# Editing an antibody against rice IN2-1 homolog B

Our target was the GST C-terminal domain of Protein IN2-1 homolog B from rice, Oryza sativa subsp. japonica. The site was largely helical, combining hydrophobic side chains with several charged and polar ones.

The target sequence: DSEKQQFAEELLAYTDAFNKASYSSIVAKGDVCDEAVAALDKIEAALSKFNDGPFFLGQFSLVDIAYVPFIERFQIFFSGIKNYDITKGRPNLQKFIEEVNKIHAYTETKQDPQFLLEHTKKRL

The starting antibody Fv: VH: QVQLVESGGGSVQPGRSLRLSCEASGFTFGNHHMHWVRQPPGKGLEWVSSIIANGGITAYADSVKGRFTISRDNARNSLYLQMNSLRLEDTAFYYCAKSGDIYSSKMFVIDYWGQGTLVTVSS VL: QSVLTQPPSASGTPGQRVTISCSGSSSNTRVLGFYWYQQLPGTAPKLLIYRNNKRYSGVPDRFSGSRSGTSASLAISGLRSEDEADYYCAALDLNGVNDWVFGTGTKVTVL

Predicted starting complex, target first:
């Protein structure tokens, strides 16, 4: 499917910018910055592109494998460091996270949020 | 000083099994997707199998599905390939390879290879 | 069946420019671009180029990559005797989950 292929290329190319915007906001002093909000909103919009499932291309694909580590870490970091729930106001992102957690492999191996958060706070 | 050291190769008859191991050092093993790629002597590279960093998703070439199983032990920095029902065409050097860190833009880039271990299947 | 086709050989004299093609079929999906590996005789492959045209750390700038549609090209300018090796393109197939495809390989000979 050429539409899904083109969108996959765009999303995979965007991973660096998503990571930079989000991480920069997490390490900065103060509240969540506008650039991180915009990056999260872009992800929220991207998850609505296809109607055949809750993942970036509808069905689970390589694109989801690329984004899950970032989304999981940033959900923990924004909640714990900025008191900011990345899923509030973002129903597609909420659904994505719920469906990823149902995938047996990710559920059984998901990193302990408290350990990850404490490790990151020590680095800040 | 990334190192990937394969072991467990050898000569076996068709239908037998071997288990390959790869010991990793010099990087945070659990943050990297890992791969097996093989090369029959004098021939080209053939991807065999991949496993994501946390071990939960695997992929296999059609030629080995149902016979080979990739696994990893992140506490021991080890990657494995269980090879069952071996065939003559499985004769090859088997390379352990890693991708970049999953938190970087290079998460899918296979960027380092071990020296390989030879598997010979012959009657 | 995903296949990346390369010419079996290429040659040049020292100082010349050699190019190696890599052709995919229309059934292939190349969402992360093309990769190039150098394999010197008796050694493991080493990454030269990732995502079409990005040189891996330590790779000389006389190696360059490009993509055109479903095809890719590796160029070696200023050919040197130490460039005599096998060269493989590779790509990650979107239709599978984390499935790699390697090209058929090109032996470069320095005359």
């Amino acid at each position: 499917d050429s539409e899904k292929q083109q969108f996959a290329e765009e999303l995979l190319a965007y991973t660096d910018a998503f990571n930079k915007a989000s991480y920069s906001s997490i390490v900065a002093k103060g509240d969540v910055c506008d650039e991180a909000v915009a990056a999260l909103d872009k992800i929220e919009a991207a998850l609505s592109k296809f109607n055949d499932g809750p993942f970036f291309l509808g069905q689970f694909s390589l694109v989801d494998i690329a984004y899950v580590p970032f989304i999981e870490r940033f959900q923990i970091f924004f909640s714990g460091i900025k008191n900011y729930d990345i899923t509030k106001g973002r129903p597609n992102l909420q659904k994505f996270i719920e469906e990823v957690n149902k995938i047996h492999a990710y559920t059984e191996t998901k990193q302990d949020p408290q350990f990850l958060l404490e490790h990151t706070k020590k680095r800040l | 000083q990334v190192q990937l050291v394969e072991s467990g190769g050898g000569s076996v008859q068709p239908g037998r099994s071997l288990r390959l191991s790869c010991e990793a050092s010099g990087f945070t093993f659990g943050n990297h997707h890992m791969h097996w790629v093989r090369q029959p002597p004098g021939k080209g590279l053939e991807w065999v199998s991949s496993i994501i960093a946390n071990g939960g998703i695997t992929a296999y070439a059609d030629s080995v599905k149902g016979r080979f199983t990739i696994s990893r032990d992140n506490a021991r920095n080890s990657l494995y390939l269980q090879m069952n029902s071996l065939r003559l065409e499985d004769t090859a050097f088997y390379y352990c390879a890693k991708s970049g860190d999953i938190y970087s833009s290079k998460m899918f880039v296979i960027d380092y290879w071990g020296q390989g271990t030879l598997v010979t299947v012959s009657s | 069946q995903s296949v990346l086709t390369q010419p079996p050989s290429a040659s040049g004299t020292p100082g010349q420019r050699v190019t190696i093609s890599c052709s995919g079929s229309s059934s292939n999906t190349r969402v992360l671009g093309f990769y190039w590996y150098q394999q010197l005789p008796g050694t493991a492959p080493k990454l030269l180029i990732y995502r079409n045209n990005k040189r891996y750390s330590g790779v000389p700038d006389r190696f360059s990559g490009s993509r055109s549609g479903t095809s890719a090209s590796l160029a070696i300018s200023g050919l040197r005797s130490e460039d005599e090796a096998d060269y493989y393109c590779a790509a990650l197939d979107l239709n599978g989950v984390n499935d790699w495809v390697f090209g058929t390989g090109t032996k470069v000979t320095v005359l």

Every structure and outcome here came from a model's prediction, and none from an experiment. HC and LC mark the binder's heavy and light chains, each numbered sequentially rather than by an antibody scheme. Each candidate was made from the best design so far and compared with it.

## HC Y103K

We begin in CDR-H3, where HC Y103, which lay against target P69 and R73, became lysine. HC Y103K was expected to lower affinity for the target sharply.

The candidate could not be placed reliably on the target and was dropped. Plausibly, an aromatic ring suited the proline and arginine surfaces, whereas lysine brought like charges together.

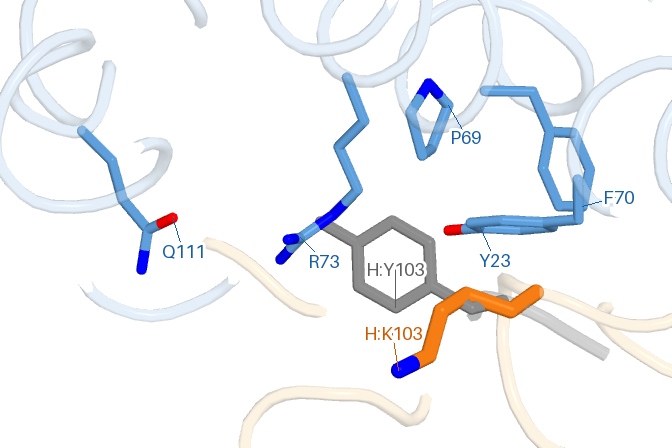
HC Y103K near target P69, F70 and R73, with the old side chain gray, the new one orange and target residues blue. Throughout, dashed lines are the polar contacts of just the one model drawn; the text goes by what most predictions agree on, which may be fewer bonds.

## HC G56I

In CDR-H2, HC G56 only grazed target A105. With isoleucine there, predicted binding was about as strong as in the best design so far.

The new side chain reached target H104, apparently for little net benefit, so glycine stayed.

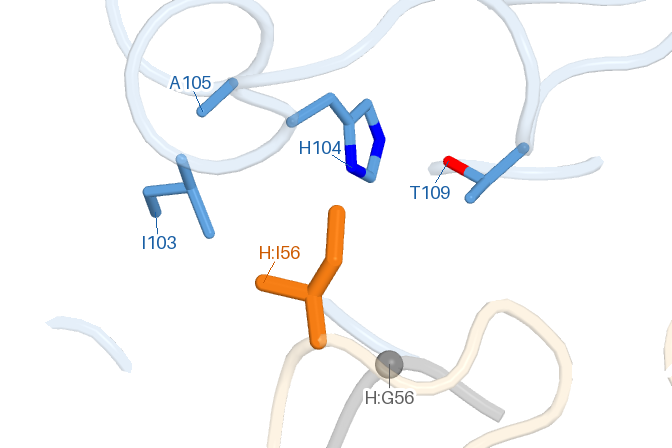
HC G56I beside target I103, H104, A105 and T109.

## LC T29S and LC N52Y

This candidate paired serine at LC T29, which rested on target Q5 from CDR-L1, with tyrosine at LC N52, a CDR-L2 residue without a lasting contact. Against the target, the prediction was a large gain in affinity, and both edits were carried forward.

LC S29 only brushed target D1 and Q5, while LC Y52 packed against target E9 and hydrogen-bonded to it. Hydrogen bonds also appeared from HC S105 to target D16 and from the LC V31 backbone to target Q5, although some packing on target L12 and L62 was lost. Tyrosine's longer reach toward the carboxylate may have helped, but this candidate alone could not separate the edits.

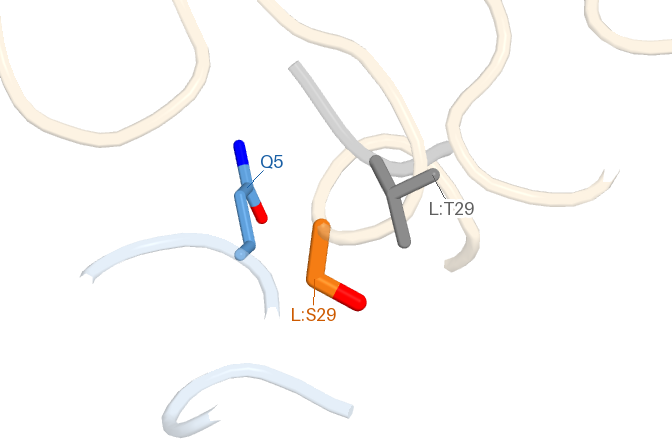
LC T29S near target Q5, with the old binder laid onto the new pose.

## HC G56F

Back at HC G56, still skimming target A105, the replacement was phenylalanine. HC G56F was expected to lower affinity, and it was set aside.

The ring met target A105 and T109, but HC I52 and I57 both lost target I65. Since isoleucine had been tolerated, the trouble may have been the larger ring displacing its neighbours.

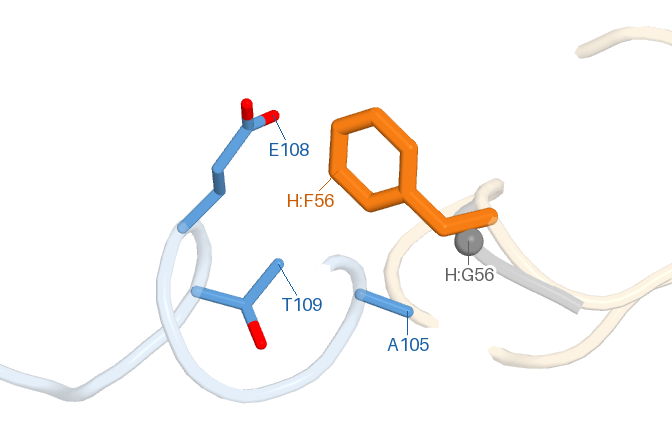
HC G56F beside target A105, E108 and T109.

## HC I102L and LC G33F

Here leucine replaced HC I102, which sat on target P69 from CDR-H3, and phenylalanine replaced LC G33, a CDR-L1 residue just touching target E9. In this candidate, modelled binding was weaker than in the best design so far, and neither edit was kept.

Leucine still met target P69, and phenylalanine covered target E9 and L12. Some packing was gained elsewhere, but LC L32 lost target Q5 and L62. Either edit could have been responsible.

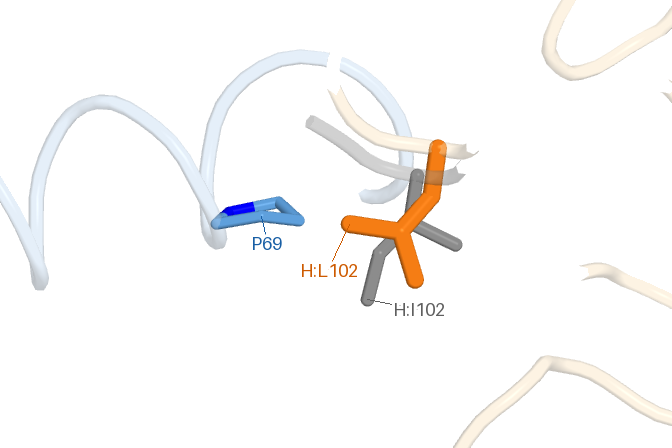
HC I102L beside target P69.

## HC S104T

HC S104, in CDR-H3, made only glancing contact with target F70 and became threonine. The computed result was a gain in affinity, so the edit joined the best design so far.

The contact remained marginal and did not explain the gain. Perhaps the branched side chain steadied the loop.

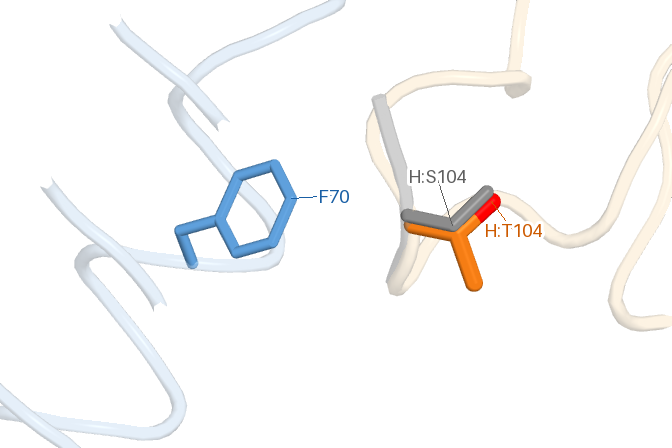
HC S104T beside target F70.

## HC Y103A and LC R51N

Alanine removed the HC Y103 ring from target P69 and R73. Alongside it, asparagine replaced LC R51 in CDR-L2, which touched target A13 and formed a salt bridge with target D16. Together, the edits were expected to lower affinity greatly.

No trustworthy pose emerged, and the pair was discarded. Giving up both aromatic packing and a charge pair probably cost too much, though their shares were unknown.

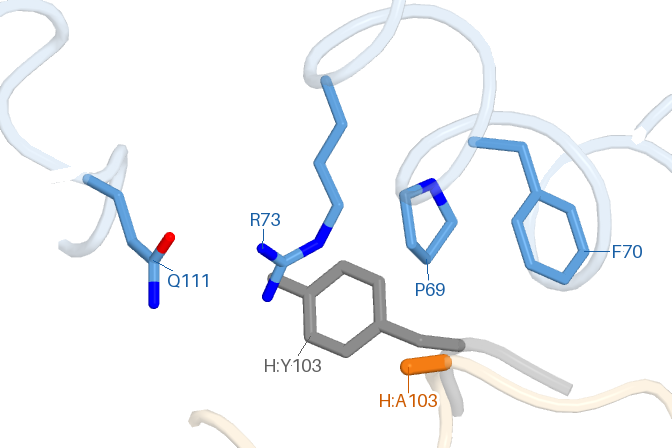
HC Y103A near target P69, F70, R73 and Q111.

## HC I102L

The swap of HC I102, against target P69, for leucine now came alone. Predicted binding was weaker than in the best design so far, so isoleucine remained.

Leucine touched the same proline, leaving no lost contact to blame. Isoleucine branches closer to the backbone, which may have suited the fit or the loop's shape. This edit could also have contributed to the earlier loss with LC G33F.

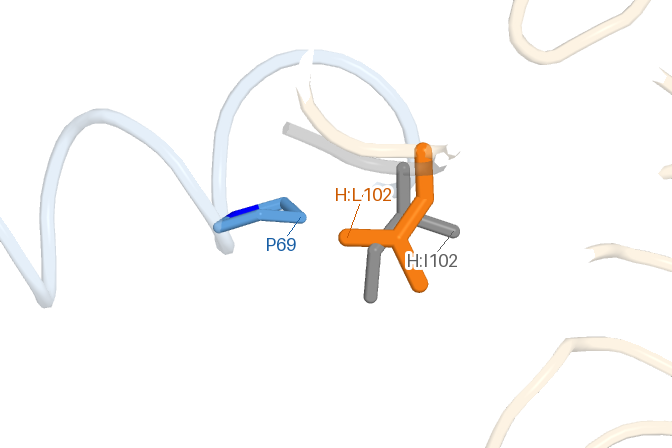
HC I102L next to target P69.

## LC R51L

Leucine took the place of LC R51, the partner of target A13 and D16. Against the target, this gave a predicted loss in affinity, and arginine was retained.

Leucine found no stable contact, and HC I57 also lost target A105. The likely cost was the salt bridge, which an uncharged side chain could not supply.

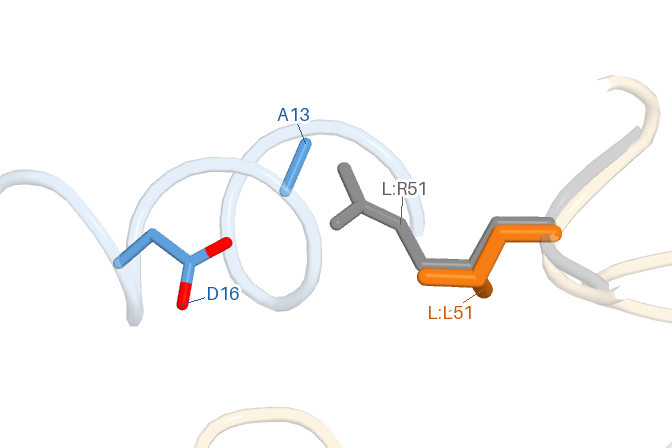
LC R51L beside target A13 and D16.

## LC S29T

LC S29, lightly touching target Q5, reverted to threonine. LC S29T was expected to leave affinity essentially intact, and serine stayed.

Threonine made no persistent contact. That indifference suggested that LC N52Y had supplied most of the earlier joint gain.

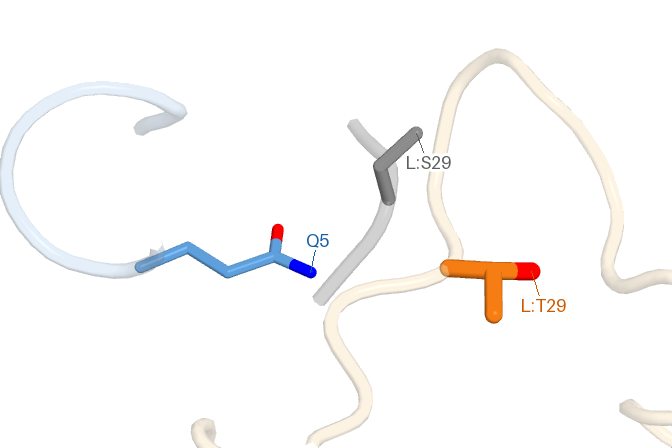
LC S29T near target Q5.

## HC I102Y and LC L32P

Tyrosine replaced HC I102 at target P69, while proline replaced LC L32, a CDR-L1 residue nestled among target Q5, A8, E9 and L62. In this candidate, computed binding was far weaker than in the best design so far, and both edits were dropped.

The pose was too uncertain to read contacts from. Tyrosine may have crowded a position where even leucine fared worse, and proline may have sacrificed packing and bent CDR-L1. Neither was tested alone.

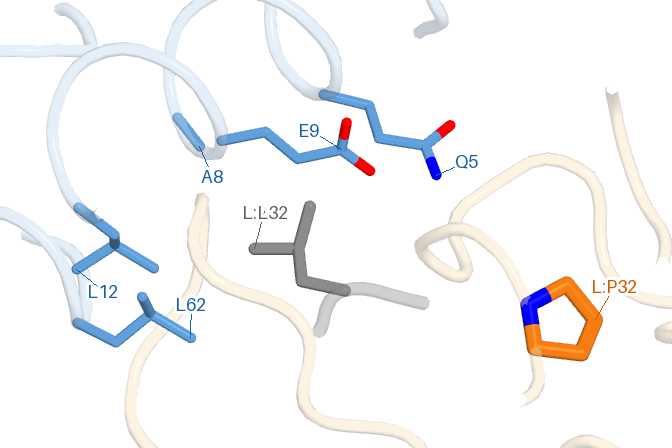
LC L32P near target Q5, A8, E9, L12 and L62, with the candidate laid onto the earlier design's pose.

## LC L92P

In CDR-L3, LC L92 was just within reach of target L62 and became proline. The prediction for this candidate was a large loss in affinity, so leucine was kept.

Proline still grazed target L62. Despite added packing on target A8 and L12, HC I57 lost target I65 and A105, and LC V31 lost its backbone hydrogen bond to target Q5. Proline's constrained backbone probably reshaped the loop and shifted the wider interface.

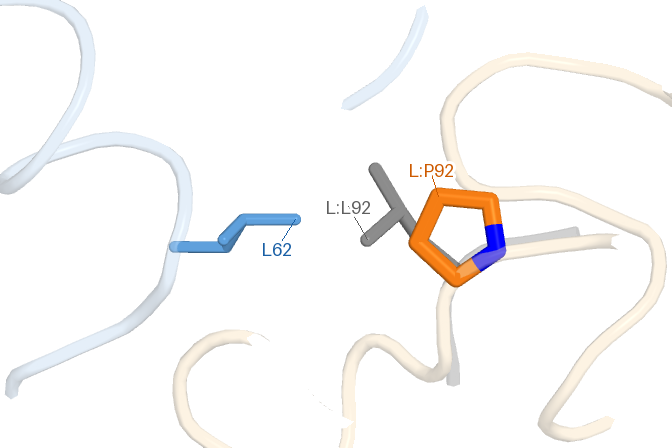
LC L92P beside target L62.

## HC N54R and HC F108K

HC N54, in CDR-H2, hydrogen-bonded to target T109 and the target A105 backbone, and it became arginine. HC F108, in CDR-H3, lay among target L12, L62, I65 and A66, and it became lysine. These edits were expected to lower affinity steeply, and neither survived.

Arginine gained a salt bridge with target E72 and still touched target T109, but the hydrogen bonds vanished. Lysine retained only target L62. Putting charge into that hydrophobic patch was plausibly costly, though the missing hydrogen bonds could also have mattered.

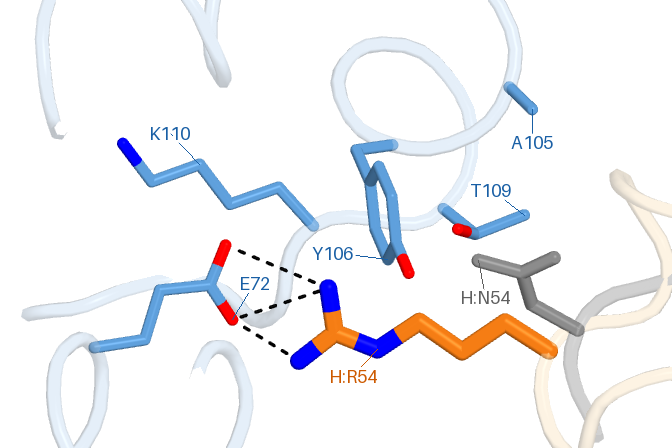
HC N54R near target E72, A105 and T109.

## LC N98L

LC N98, in CDR-L3, had no regular partner on the target. With leucine there, predicted binding was stronger than in the best design so far, and the edit was adopted.

Leucine had no steady partner either, but LC R30 now met target D1 and LC L94 met target A8. The benefit seemed indirect, perhaps through the seating of the light-chain loops.

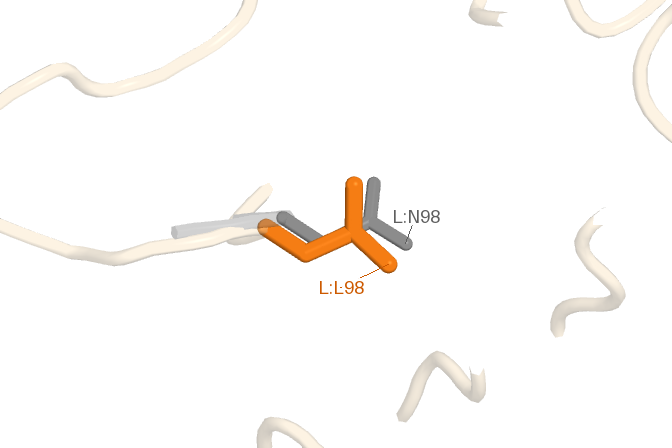
LC N98L, with no target residue close enough to be drawn.

## HC S105G

Glycine replaced HC S105, which hydrogen-bonded to target D16 from CDR-H3. Against the target, the candidate showed no appreciable change in predicted affinity, and serine stayed.

Glycine bonded to the same aspartate through its backbone, which probably compensated for the missing hydroxyl.

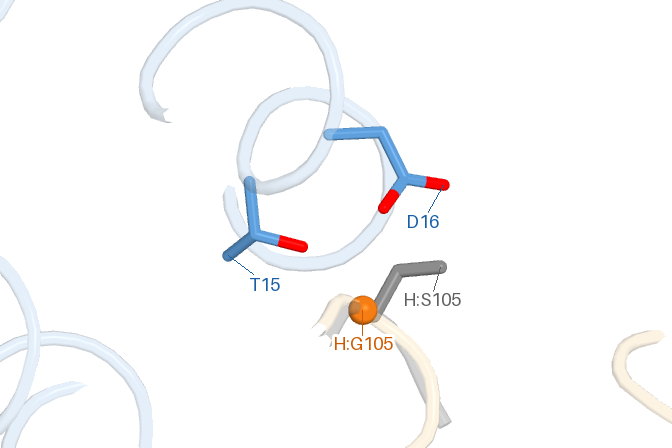
HC S105G beside target T15 and D16.

## The design with LC T29S, LC N52Y, LC N98L and HC S104T

The overall best carried these four edits and was predicted to bind far better than the start, with a confidently modelled interface.

Its sequence: VH: QVQLVESGGGSVQPGRSLRLSCEASGFTFGNHHMHWVRQPPGKGLEWVSSIIANGGITAYADSVKGRFTISRDNARNSLYLQMNSLRLEDTAFYYCAKSGDIYTSKMFVIDYWGQGTLVTVSS VL: QSVLTQPPSASGTPGQRVTISCSGSSSNSRVLGFYWYQQLPGTAPKLLIYRYNKRYSGVPDRFSGSRSGTSASLAISGLRSEDEADYYCAALDLNGVLDWVFGTGTKVTVL

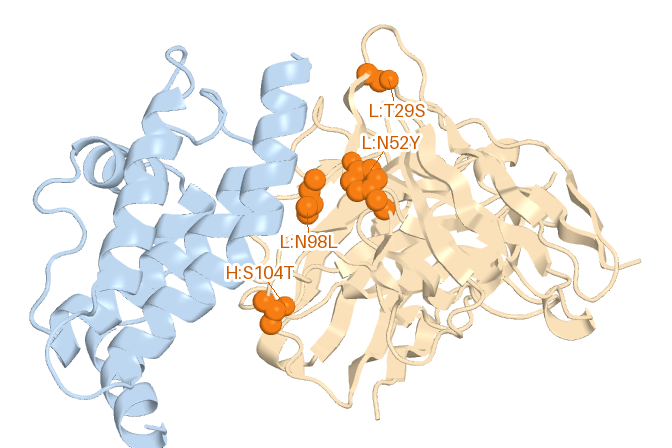
The whole final complex, with the target pale blue, the binder pale orange and side chains that differ from the start as orange spheres.

So what did this target want? The predictions favored hydrophobic side chains around target F60, L62, I65 and A66, supplied by HC I52, I57, M107 and F108 and by LC L32, L94 and V97. At target P69 they favored HC I102 over leucine, with aromatic HC Y103 extending to target R73.

Among polar contacts, they favored LC Y52 at target E9, which also paired with framework LC R67, and a hydrogen-bond donor at HC 105 for target D16. Arginine was preferred to leucine at LC 51, although its salt bridge was not among the final model's contacts. HC N54 supplied hydrogen bonds at target A105 and T109, while HC T104 and LC L98 helped with little direct contact.

The predictions argued against lysine at HC 103, phenylalanine at HC 56 and proline at LC 92. More tentatively, because the evidence came from paired edits, they also discouraged proline at LC 32 and positive charge at HC 54 or HC 108.